Mutations in a minibinder designed against MraZ

The target is the transcriptional regulator MraZ from a Gammaproteobacteria bacterium.

Target sequence: MFKGISNLTIDDKGRISMPQRYRDDFGQKKRSKIIITADKEECLLVYTSSAWSVLEKQLIELPSYNFQARFIQRLVLGHATESDIDGQGRFLIPGPLRDYAKLDKKVVLIGQGKKFEMWSEELWNKKFKSWLKSESNKEFNDDGISNIKL

Starting binder sequence: SLKKKIKKLKDRLDYLEDETSDAEDIIDEYKEFLQENPNGKIAKKIKKDLKEQKEKLKILKAAASTTKSKVTINTKKLQ

Predicted structure:
Amino acid sequence: MFKGISNLTIDDKGRISMPQRYRDDFGQKKRSKIIITADKEECLLVYTSSAWSVLEKQLIELPSYNFQARFIQRLVLGHATESDIDGQGRFLIPGPLRDYAKLDKKVVLIGQGKKFEMWSEELWNKKFKSWLKSESNKEFNDDGISNIKL
Amino acid sequence: SLKKKIKKLKDRLDYLEDETSDAEDIIDEYKEFLQENPNGKIAKKIKKDLKEQKEKLKILKAAASTTKSKVTINTKKLQ
Repeated sequence: MFKGISNLTIDDKGRISMPQRYRDDFGQKKRSKIIITADKEECLLVYTSSAWSVLEKQLIELPSYNFQARFIQRLVLGHATESDIDGQGRFLIPGPLRDYAKLDKKVVLIGQGKKFEMWSEELWNKKFKSWLKSESNKEFNDDGISNIKL
Repeated sequence: SLKKKIKKLKDRLDYLEDETSDAEDIIDEYKEFLQENPNGKIAKKIKKDLKEQKEKLKILKAAASTTKSKVTINTKKLQ
């Protein structure tokens, strides 16, 4: 289960290093496969191959007549790209996906349980500040959030 | 040449071991999903695919074991 925030840099070839603390979840493979895709919030989603295998089945089985289901299929399933993490922990972020998320040199990798979110550092700082302003004035709804003692 | 044969066998072994690890990871994800979602259309599909992954794992492990033995045998021929 992935948690925490990492500030990373994309190299000249569009590669980024997976933080060492997460590499145990990819095993002792000489090459690990990940899936990188787009999210609706202008960030990238990064999955292990195994976590993706379950999600892919769920996405394929969504009802094709549902507009939101088709949107998610086109966005997440349609943009999904396989990438290899090499023995030194580097992986390529495909050019079209870098363009989608407006990635430049500095990125933020955010552990979100079974996946990562990858953001432009600039966009992340703006979005997070905006979310704090928007959500700090709202009462919690009762979808189980109030049961979590912070 | 013998050195080329050994390199090819080692590359194949690396591939088989990575595929074995991938299959084990997929099996673990399927089991976790079924523990939380034991019924329904997706669960039936995952149960079927789980059986296929377990059979694939057996085949991969057998092939890796055979390939590892061939590496050992051919490496001894160089000595």

All structures and effects described here are predictions from a structural model and have not been verified by experiment.

The first candidate carries p.Glu29Leu. Glu29, in the binder's first helix, lies against target Ser50 and Ala51 and forms a salt bridge with target Lys114. The candidate is predicted to bind much more weakly than the starting design and is set aside. It cannot be placed reliably on the target, possibly because leucine has no charge to pair with the lysine.

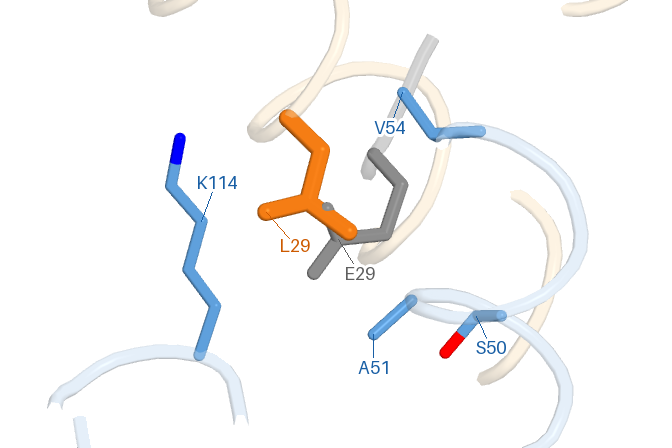
Binder p.Glu29Leu near target Ser50, Ala51, Val54 and Lys114, with the old side chain gray, the new one orange and target residues blue. Dashes in these pictures mark polar contacts in a single prediction; only those that persist from model to model count as bonds in the text.

The next candidate combines p.Ser21Ala, p.Ile42Val and p.Ser65Lys. Binder Ser21 touches target Lys29; in the second helix, Ile42 meets target Gln58 and Glu61, while Ser65 has no lasting contact. The result is a predicted gain, and this becomes the best design so far. Ala21 and Val42 keep the same partners, Lys65 remains free, and binder Phe33 now reaches target Gln58. The smaller valine may let the helices settle closer, but no mutation is tested alone here.

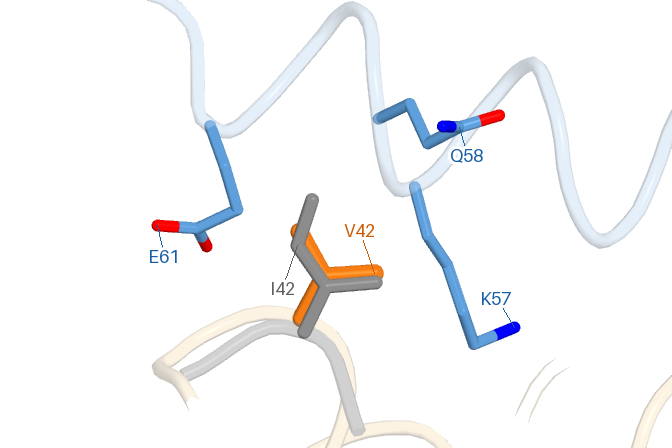
Binder p.Ile42Val near target Lys57, Gln58 and Glu61.

The mutation p.Lys41Gln neutralizes a second-helix lysine that only grazes target Glu61. Predicted binding is essentially unchanged, and the mutation is not kept. Glutamine makes the same marginal contact, suggesting that the charge matters little.

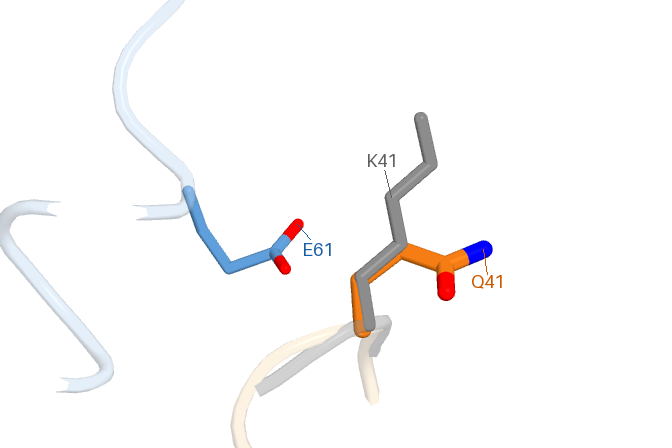
Binder p.Lys41Gln near target Glu61.

In p.Ile26Phe, an aromatic ring replaces a first-helix side chain resting on target Ser50. This candidate is predicted to bind more tightly and becomes the best design so far. Phe26 covers target Ser49, Ser50 and Ser53, and binder Tyr30 moves its hydrogen bond from target Lys57 to Ser53. Binder Lys41 and Val42 also gain contact with target Glu61 and Lys57, respectively. The small serines probably leave room for a broad ring to lie along the target helix.

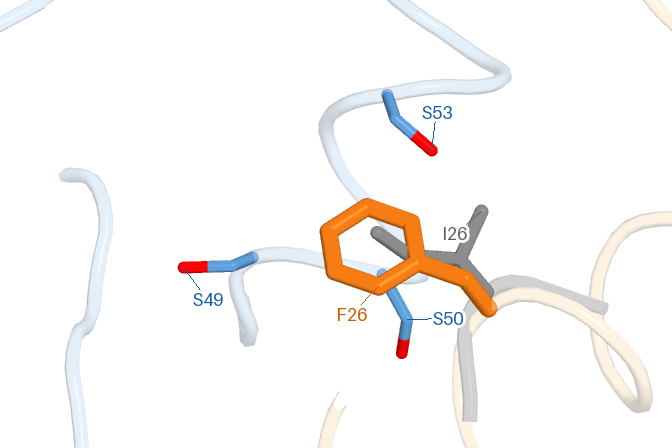
Binder p.Ile26Phe near target Ser49, Ser50 and Ser53.

The mutations p.Tyr30Arg, p.Phe33Leu and p.Ile46Val alter binder residues that surround target Val54 and also touch target Ser53, Gln58 and Lys57, respectively. A large predicted loss follows, and the set is discarded. No dependable bound arrangement emerges. Thinner hydrophobic cover over the valine, or a positive charge near target Lys57, could be responsible.

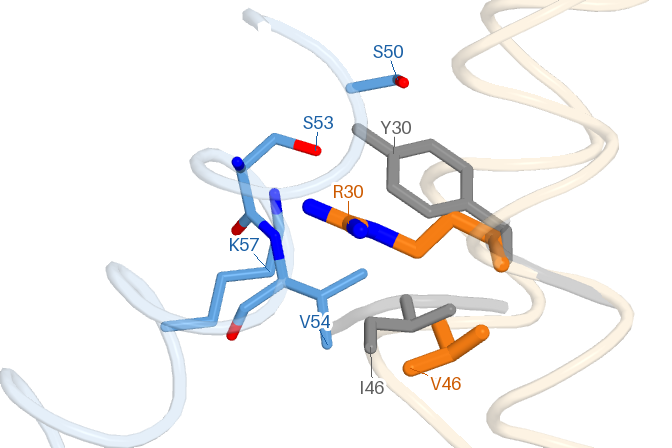
Binder p.Tyr30Arg and p.Ile46Val, overlaid on the earlier pose, near target Ser50, Ser53, Val54 and Lys57.

The single mutation p.Phe33Ile replaces the first-helix ring spanning target Val54 and Gln58. The candidate is predicted to bind more weakly and is dropped. Ile33 reaches only Val54, binder Ile46 loses that valine, and binder Lys45 loses its salt bridge with target Glu61. The ring's reach seems to help seat the second helix too.

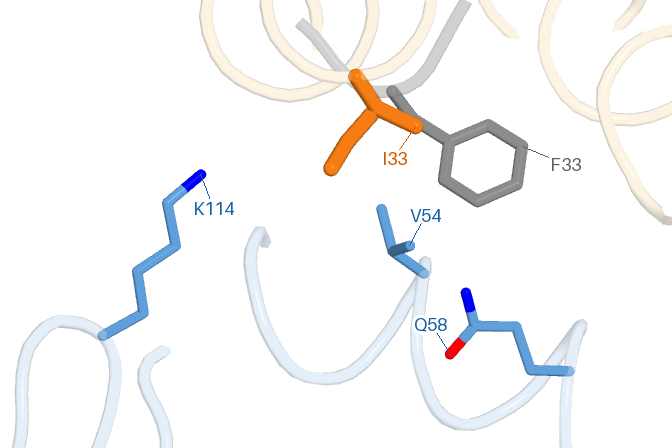
Binder p.Phe33Ile near target Val54, Gln58 and Lys114.

With p.Lys45Ser, the binder shortens a second-helix residue that lies against target Lys57 and pairs with target Glu61. Predicted binding stays about level, so lysine is retained. Serine hydrogen-bonds to Lys57 instead; either this compensates, or the salt bridge contributes little.

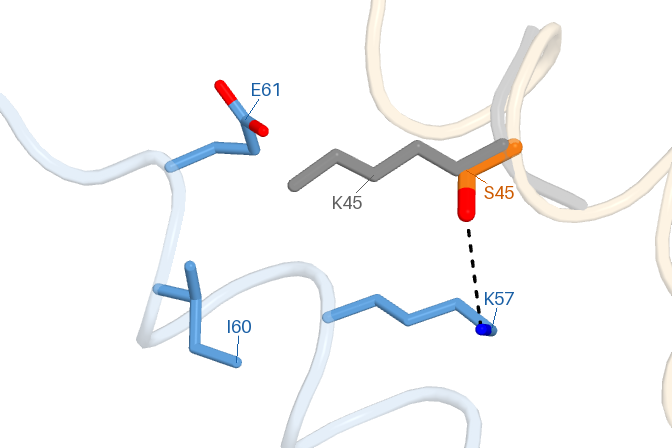
Binder p.Lys45Ser near target Lys57, Ile60 and Glu61.

The mutation p.Phe26Glu puts an acid in place of the ring covering target Ser49, Ser50 and Ser53. It brings a predicted loss and is not adopted. Glu26 touches only Ser53, and binder Tyr30 leaves that serine to hydrogen-bond with target Lys57. Although polar, this patch appears to favor broad packing over a flexible, charged side chain.

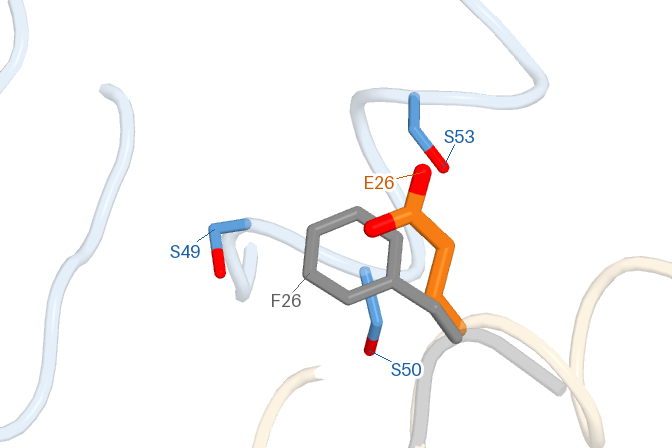
Binder p.Phe26Glu near target Ser49, Ser50 and Ser53.

Another candidate joins p.Asp18Ala, p.Glu29Gln and p.Phe33Leu. Binder Asp18 sits against a target loop at Lys29 and Lys30 and hydrogen-bonds to the backbone of Lys30 and Arg31. Binder Glu29 pairs with target Lys114, and Phe33 spans target Val54 and Gln58. The predicted loss is large, and none is kept. The backbone bonds, the salt bridge and the Gln58 contact all disappear, so the cost may be spread across these sites.

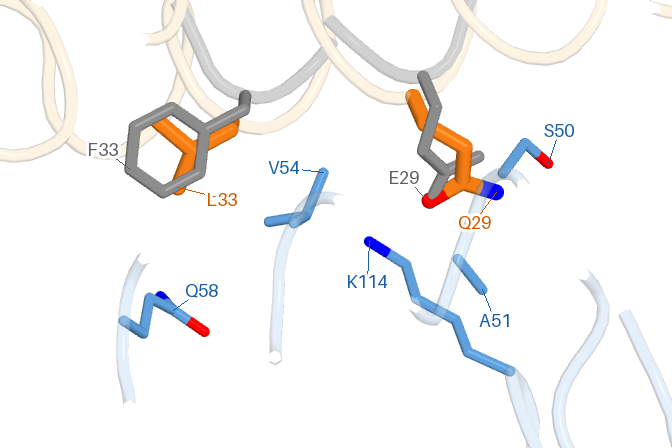
Binder p.Glu29Gln and p.Phe33Leu near target Ser50, Ala51, Val54, Gln58 and Lys114.

The reversion p.Ala21Ser changes an alanine touching target Lys29. It makes no appreciable difference to predicted binding, and alanine stays. Serine keeps the contact, though binder Asp18 no longer nestles against target Lys30. The earlier three-mutation gain therefore probably owes more to p.Ile42Val or p.Ser65Lys.

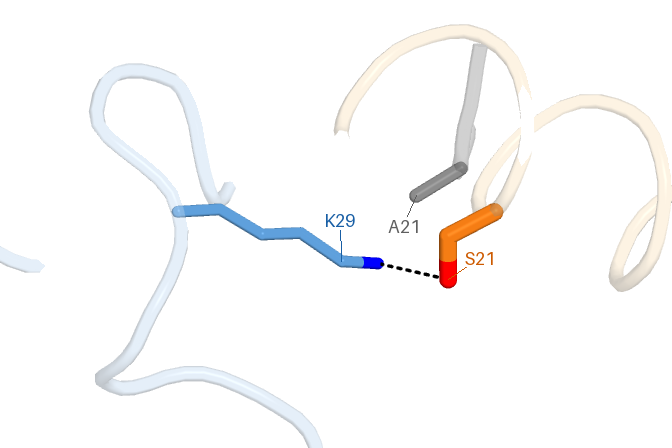
Binder p.Ala21Ser near target Lys29.

Next come p.Phe26Leu, p.Lys45Leu and p.Ser69Thr together. Binder Phe26 covers the target's serine patch, Lys45 meets target Lys57 and Glu61, and Ser69 has no stable partner. The candidate is predicted to bind more weakly and is set aside. Leu26 reaches only target Ser50, Leu45 touches Glu61 without a salt bridge, and binder Tyr30 again leaves target Ser53. Loss of the ring is a plausible cause, though it is not isolated.

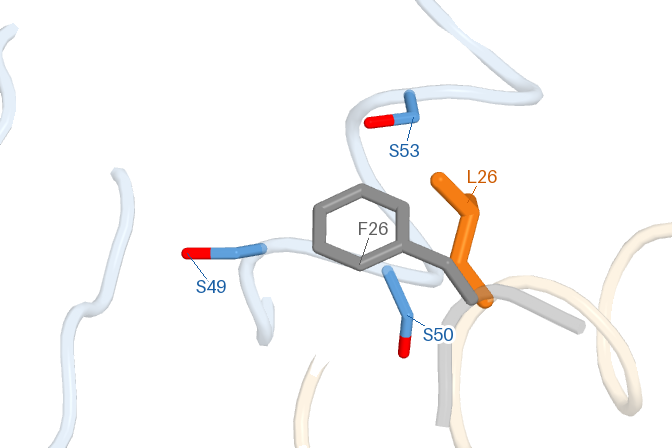
Binder p.Phe26Leu near target Ser49, Ser50 and Ser53.

The combination p.Ala21Val, p.Glu29Ala and p.Tyr30Gln changes the binder's alanine beside target Lys29, its acid paired with target Lys114, and its ring on target Ser53 and Val54. It is predicted to bind far more weakly and is rejected. Val21 keeps its partner, but Ala29 retains only target Ser50, Gln30 scarcely reaches Val54, and binder Asp25 loses its salt bridge with target Lys29. Removing both the charge pair and the aromatic packing probably undermines the center of the interface.

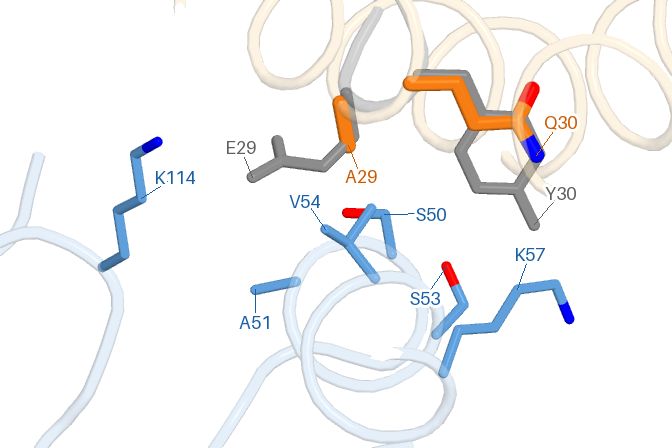
Binder p.Glu29Ala and p.Tyr30Gln near target Ser50, Ser53, Val54 and Lys114.

A further candidate carries p.Glu32Pro, p.Lys41Leu and p.Lys45Phe. Binder Glu32 forms a salt bridge with target Lys114, and both binder lysines contact target Glu61. The outcome is a large predicted loss, leaving the best design so far unchanged. The model finds no convincing placement for this binder. Proline removes the acid and tends to disrupt helices, which makes it a likely contributor, although the two new hydrophobic residues may also matter.

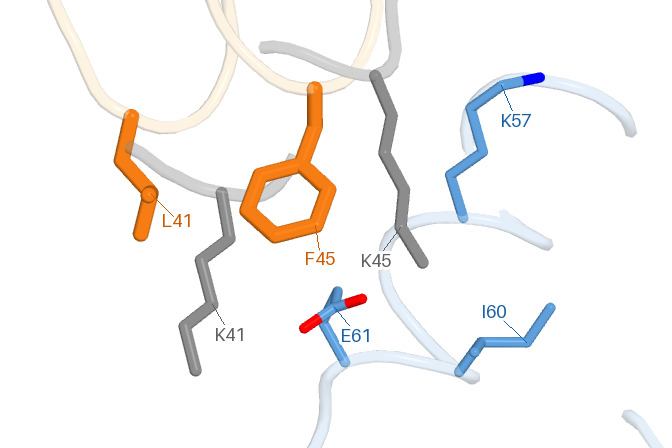
Binder p.Lys45Phe and p.Lys41Leu, overlaid on the earlier pose, near target Lys57, Ile60 and Glu61.

The mutation p.Tyr15Phe removes the hydroxyl from a first-helix residue that just brushes target Arg31. Predicted binding is much the same, and tyrosine remains. Phe15 has no persistent target contact, consistent with a peripheral position.

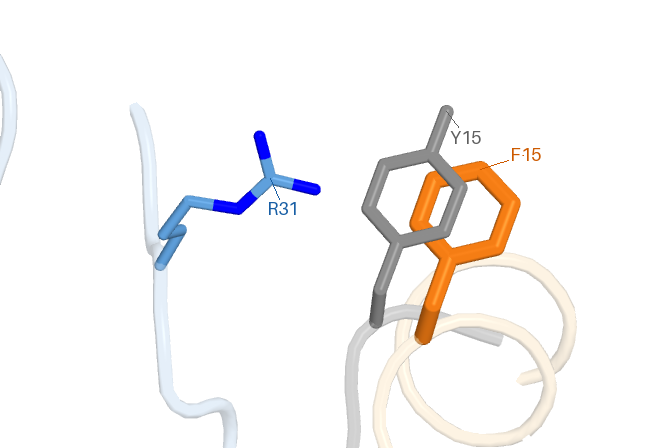
Binder p.Tyr15Phe near target Arg31.

In p.Val42Ala, the binder trims a side chain lodged among target Lys57, Gln58 and Glu61. This gives a predicted loss, so valine is kept. Alanine touches only Gln58, and binder Ile46 loses contact with target Val54. A lone methyl group is probably too small to fill the site.

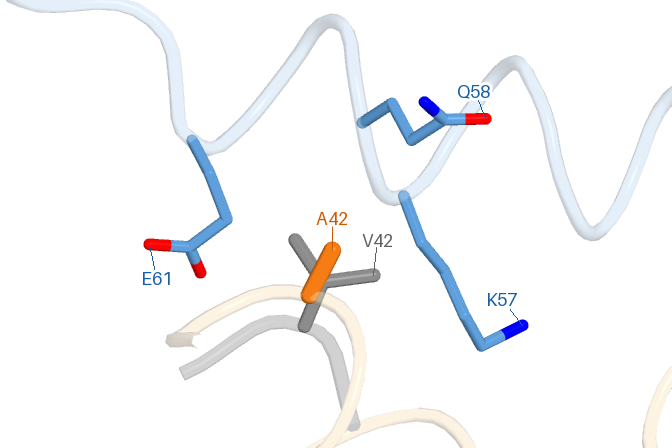
Binder p.Val42Ala near target Lys57, Gln58 and Glu61.

Tested alone, p.Lys45Leu replaces the lysine that contacts target Lys57 and pairs with target Glu61. The change is about neutral for predicted binding and is not carried forward. Leucine lies against both residues, while binder Lys41 loses contact with Glu61. The salt bridge again seems dispensable, which points toward the accompanying mutations in the two combinations that altered position 45.

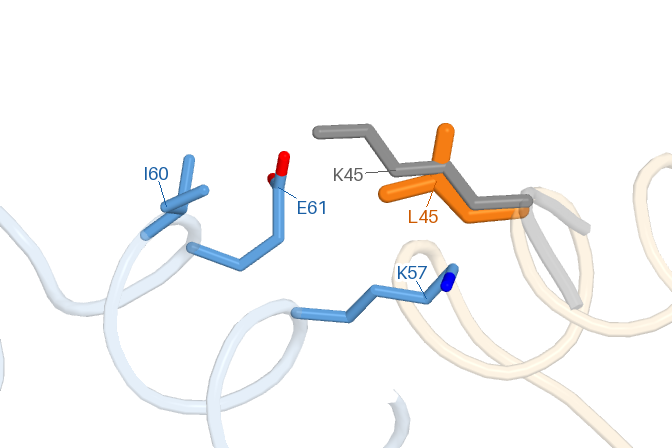
Binder p.Lys45Leu near target Lys57, Ile60 and Glu61.

The mutations p.Asp18Thr, p.Asp22Trp and p.Asp25Trp replace an acidic stripe on the first helix. Asp18 bonds to the backbone of target Lys30 and Arg31, and the other two aspartates form salt bridges with target Lys29. The candidate is predicted to bind much more weakly and is discarded. Its position on the target is too uncertain to assign contacts. Lost charge pairing with the basic loop and crowding by the tryptophans are both plausible causes.

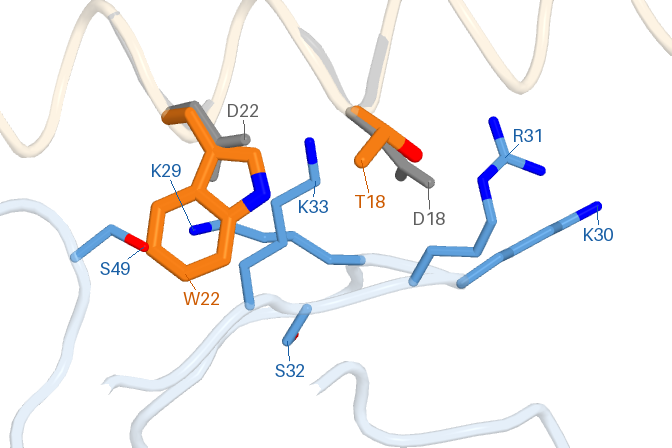
Binder p.Asp18Thr and p.Asp22Trp, overlaid on the earlier pose, near target Lys29, Lys30, Arg31 and Lys33.

The set p.Asp18Glu, p.Phe26Leu and p.Glu29Gln alters the binder's contacts with the target's loop backbone, serine patch and Lys114, respectively. A predicted loss results, and the set is not kept. Glu18 bonds to the backbone of target Lys30 but not Arg31, Leu26 touches only target Ser50, and Gln29 holds Lys114 through a hydrogen bond instead of a salt bridge. Each replacement preserves part of the original interaction, which may limit the damage.

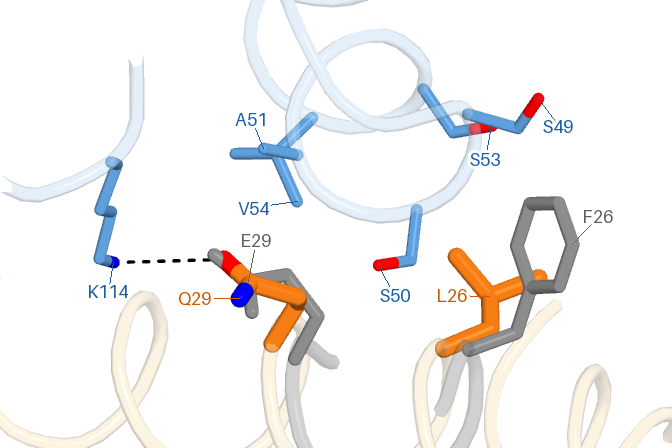
Binder p.Glu29Gln and p.Phe26Leu near target Ser49, Ser50, Ser53 and Lys114.

In another combination, p.Phe33His, p.Val42Leu and p.Asp49Gln change the binder's ring on target Val54 and Gln58, its valine among target Lys57, Gln58 and Glu61, and its second-helix acid paired with Lys57. The predicted loss is large, and the candidate is dropped. His33 loses Gln58, Leu42 loses Glu61, and Gln49 trades the salt bridge for a hydrogen bond. Binder Ile46 also leaves target Val54. A more polar ring, a differently branched side chain and the missing charge could each contribute.

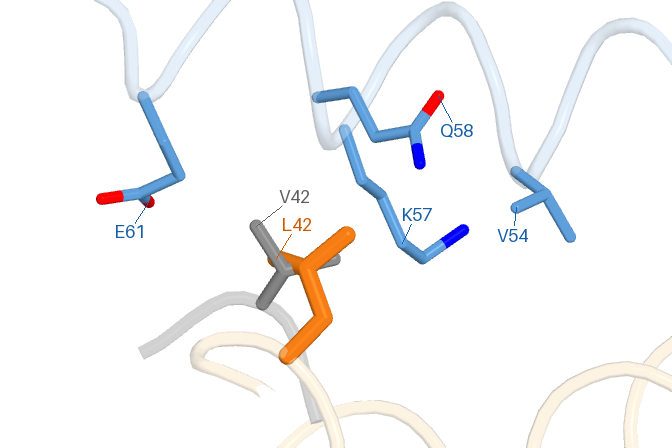
Binder p.Val42Leu near target Val54, Lys57, Gln58 and Glu61.

The best design overall carries p.Ser21Ala, p.Ile26Phe, p.Ile42Val and p.Ser65Lys. It is predicted to bind much more tightly than the starting design, with a confidently modelled interface.

Final binder sequence: SLKKKIKKLKDRLDYLEDETADAEDFIDEYKEFLQENPNGKVAKKIKKDLKEQKEKLKILKAAAKTTKSKVTINTKKLQ

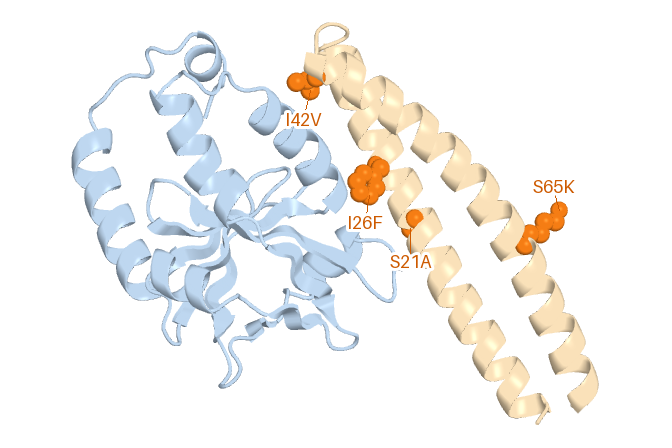
The final complex, with the target pale blue, the binder pale orange and side chains that differ from the start as orange spheres.

The predictions favor a binder that covers the target's helical surface from Ser49 to Glu61 with aromatic and aliphatic side chains. Single mutations support binder Phe26 over the target's serines, Phe33 across target Val54 and Gln58, and valine rather than alanine at binder position 42. Binder Tyr30 and Ile46 complete the cover over Val54, though they are changed only in combinations.

Around this center, the predictions favor acids facing the target's basic residues. The clearest case is binder Glu29, which shares target Lys114 with Glu32. Combined mutations also suggest keeping binder Asp18 against the loop backbone, Asp22 and Asp25 beside target Lys29, and Asp49 beside target Lys57. Binder positions 15, 21, 41 and 45 tolerate the single substitutions tried. The changes to avoid for predicted binding are replacing the central rings with smaller or charged residues, neutralizing the interface acids and, probably, placing proline within the first helix.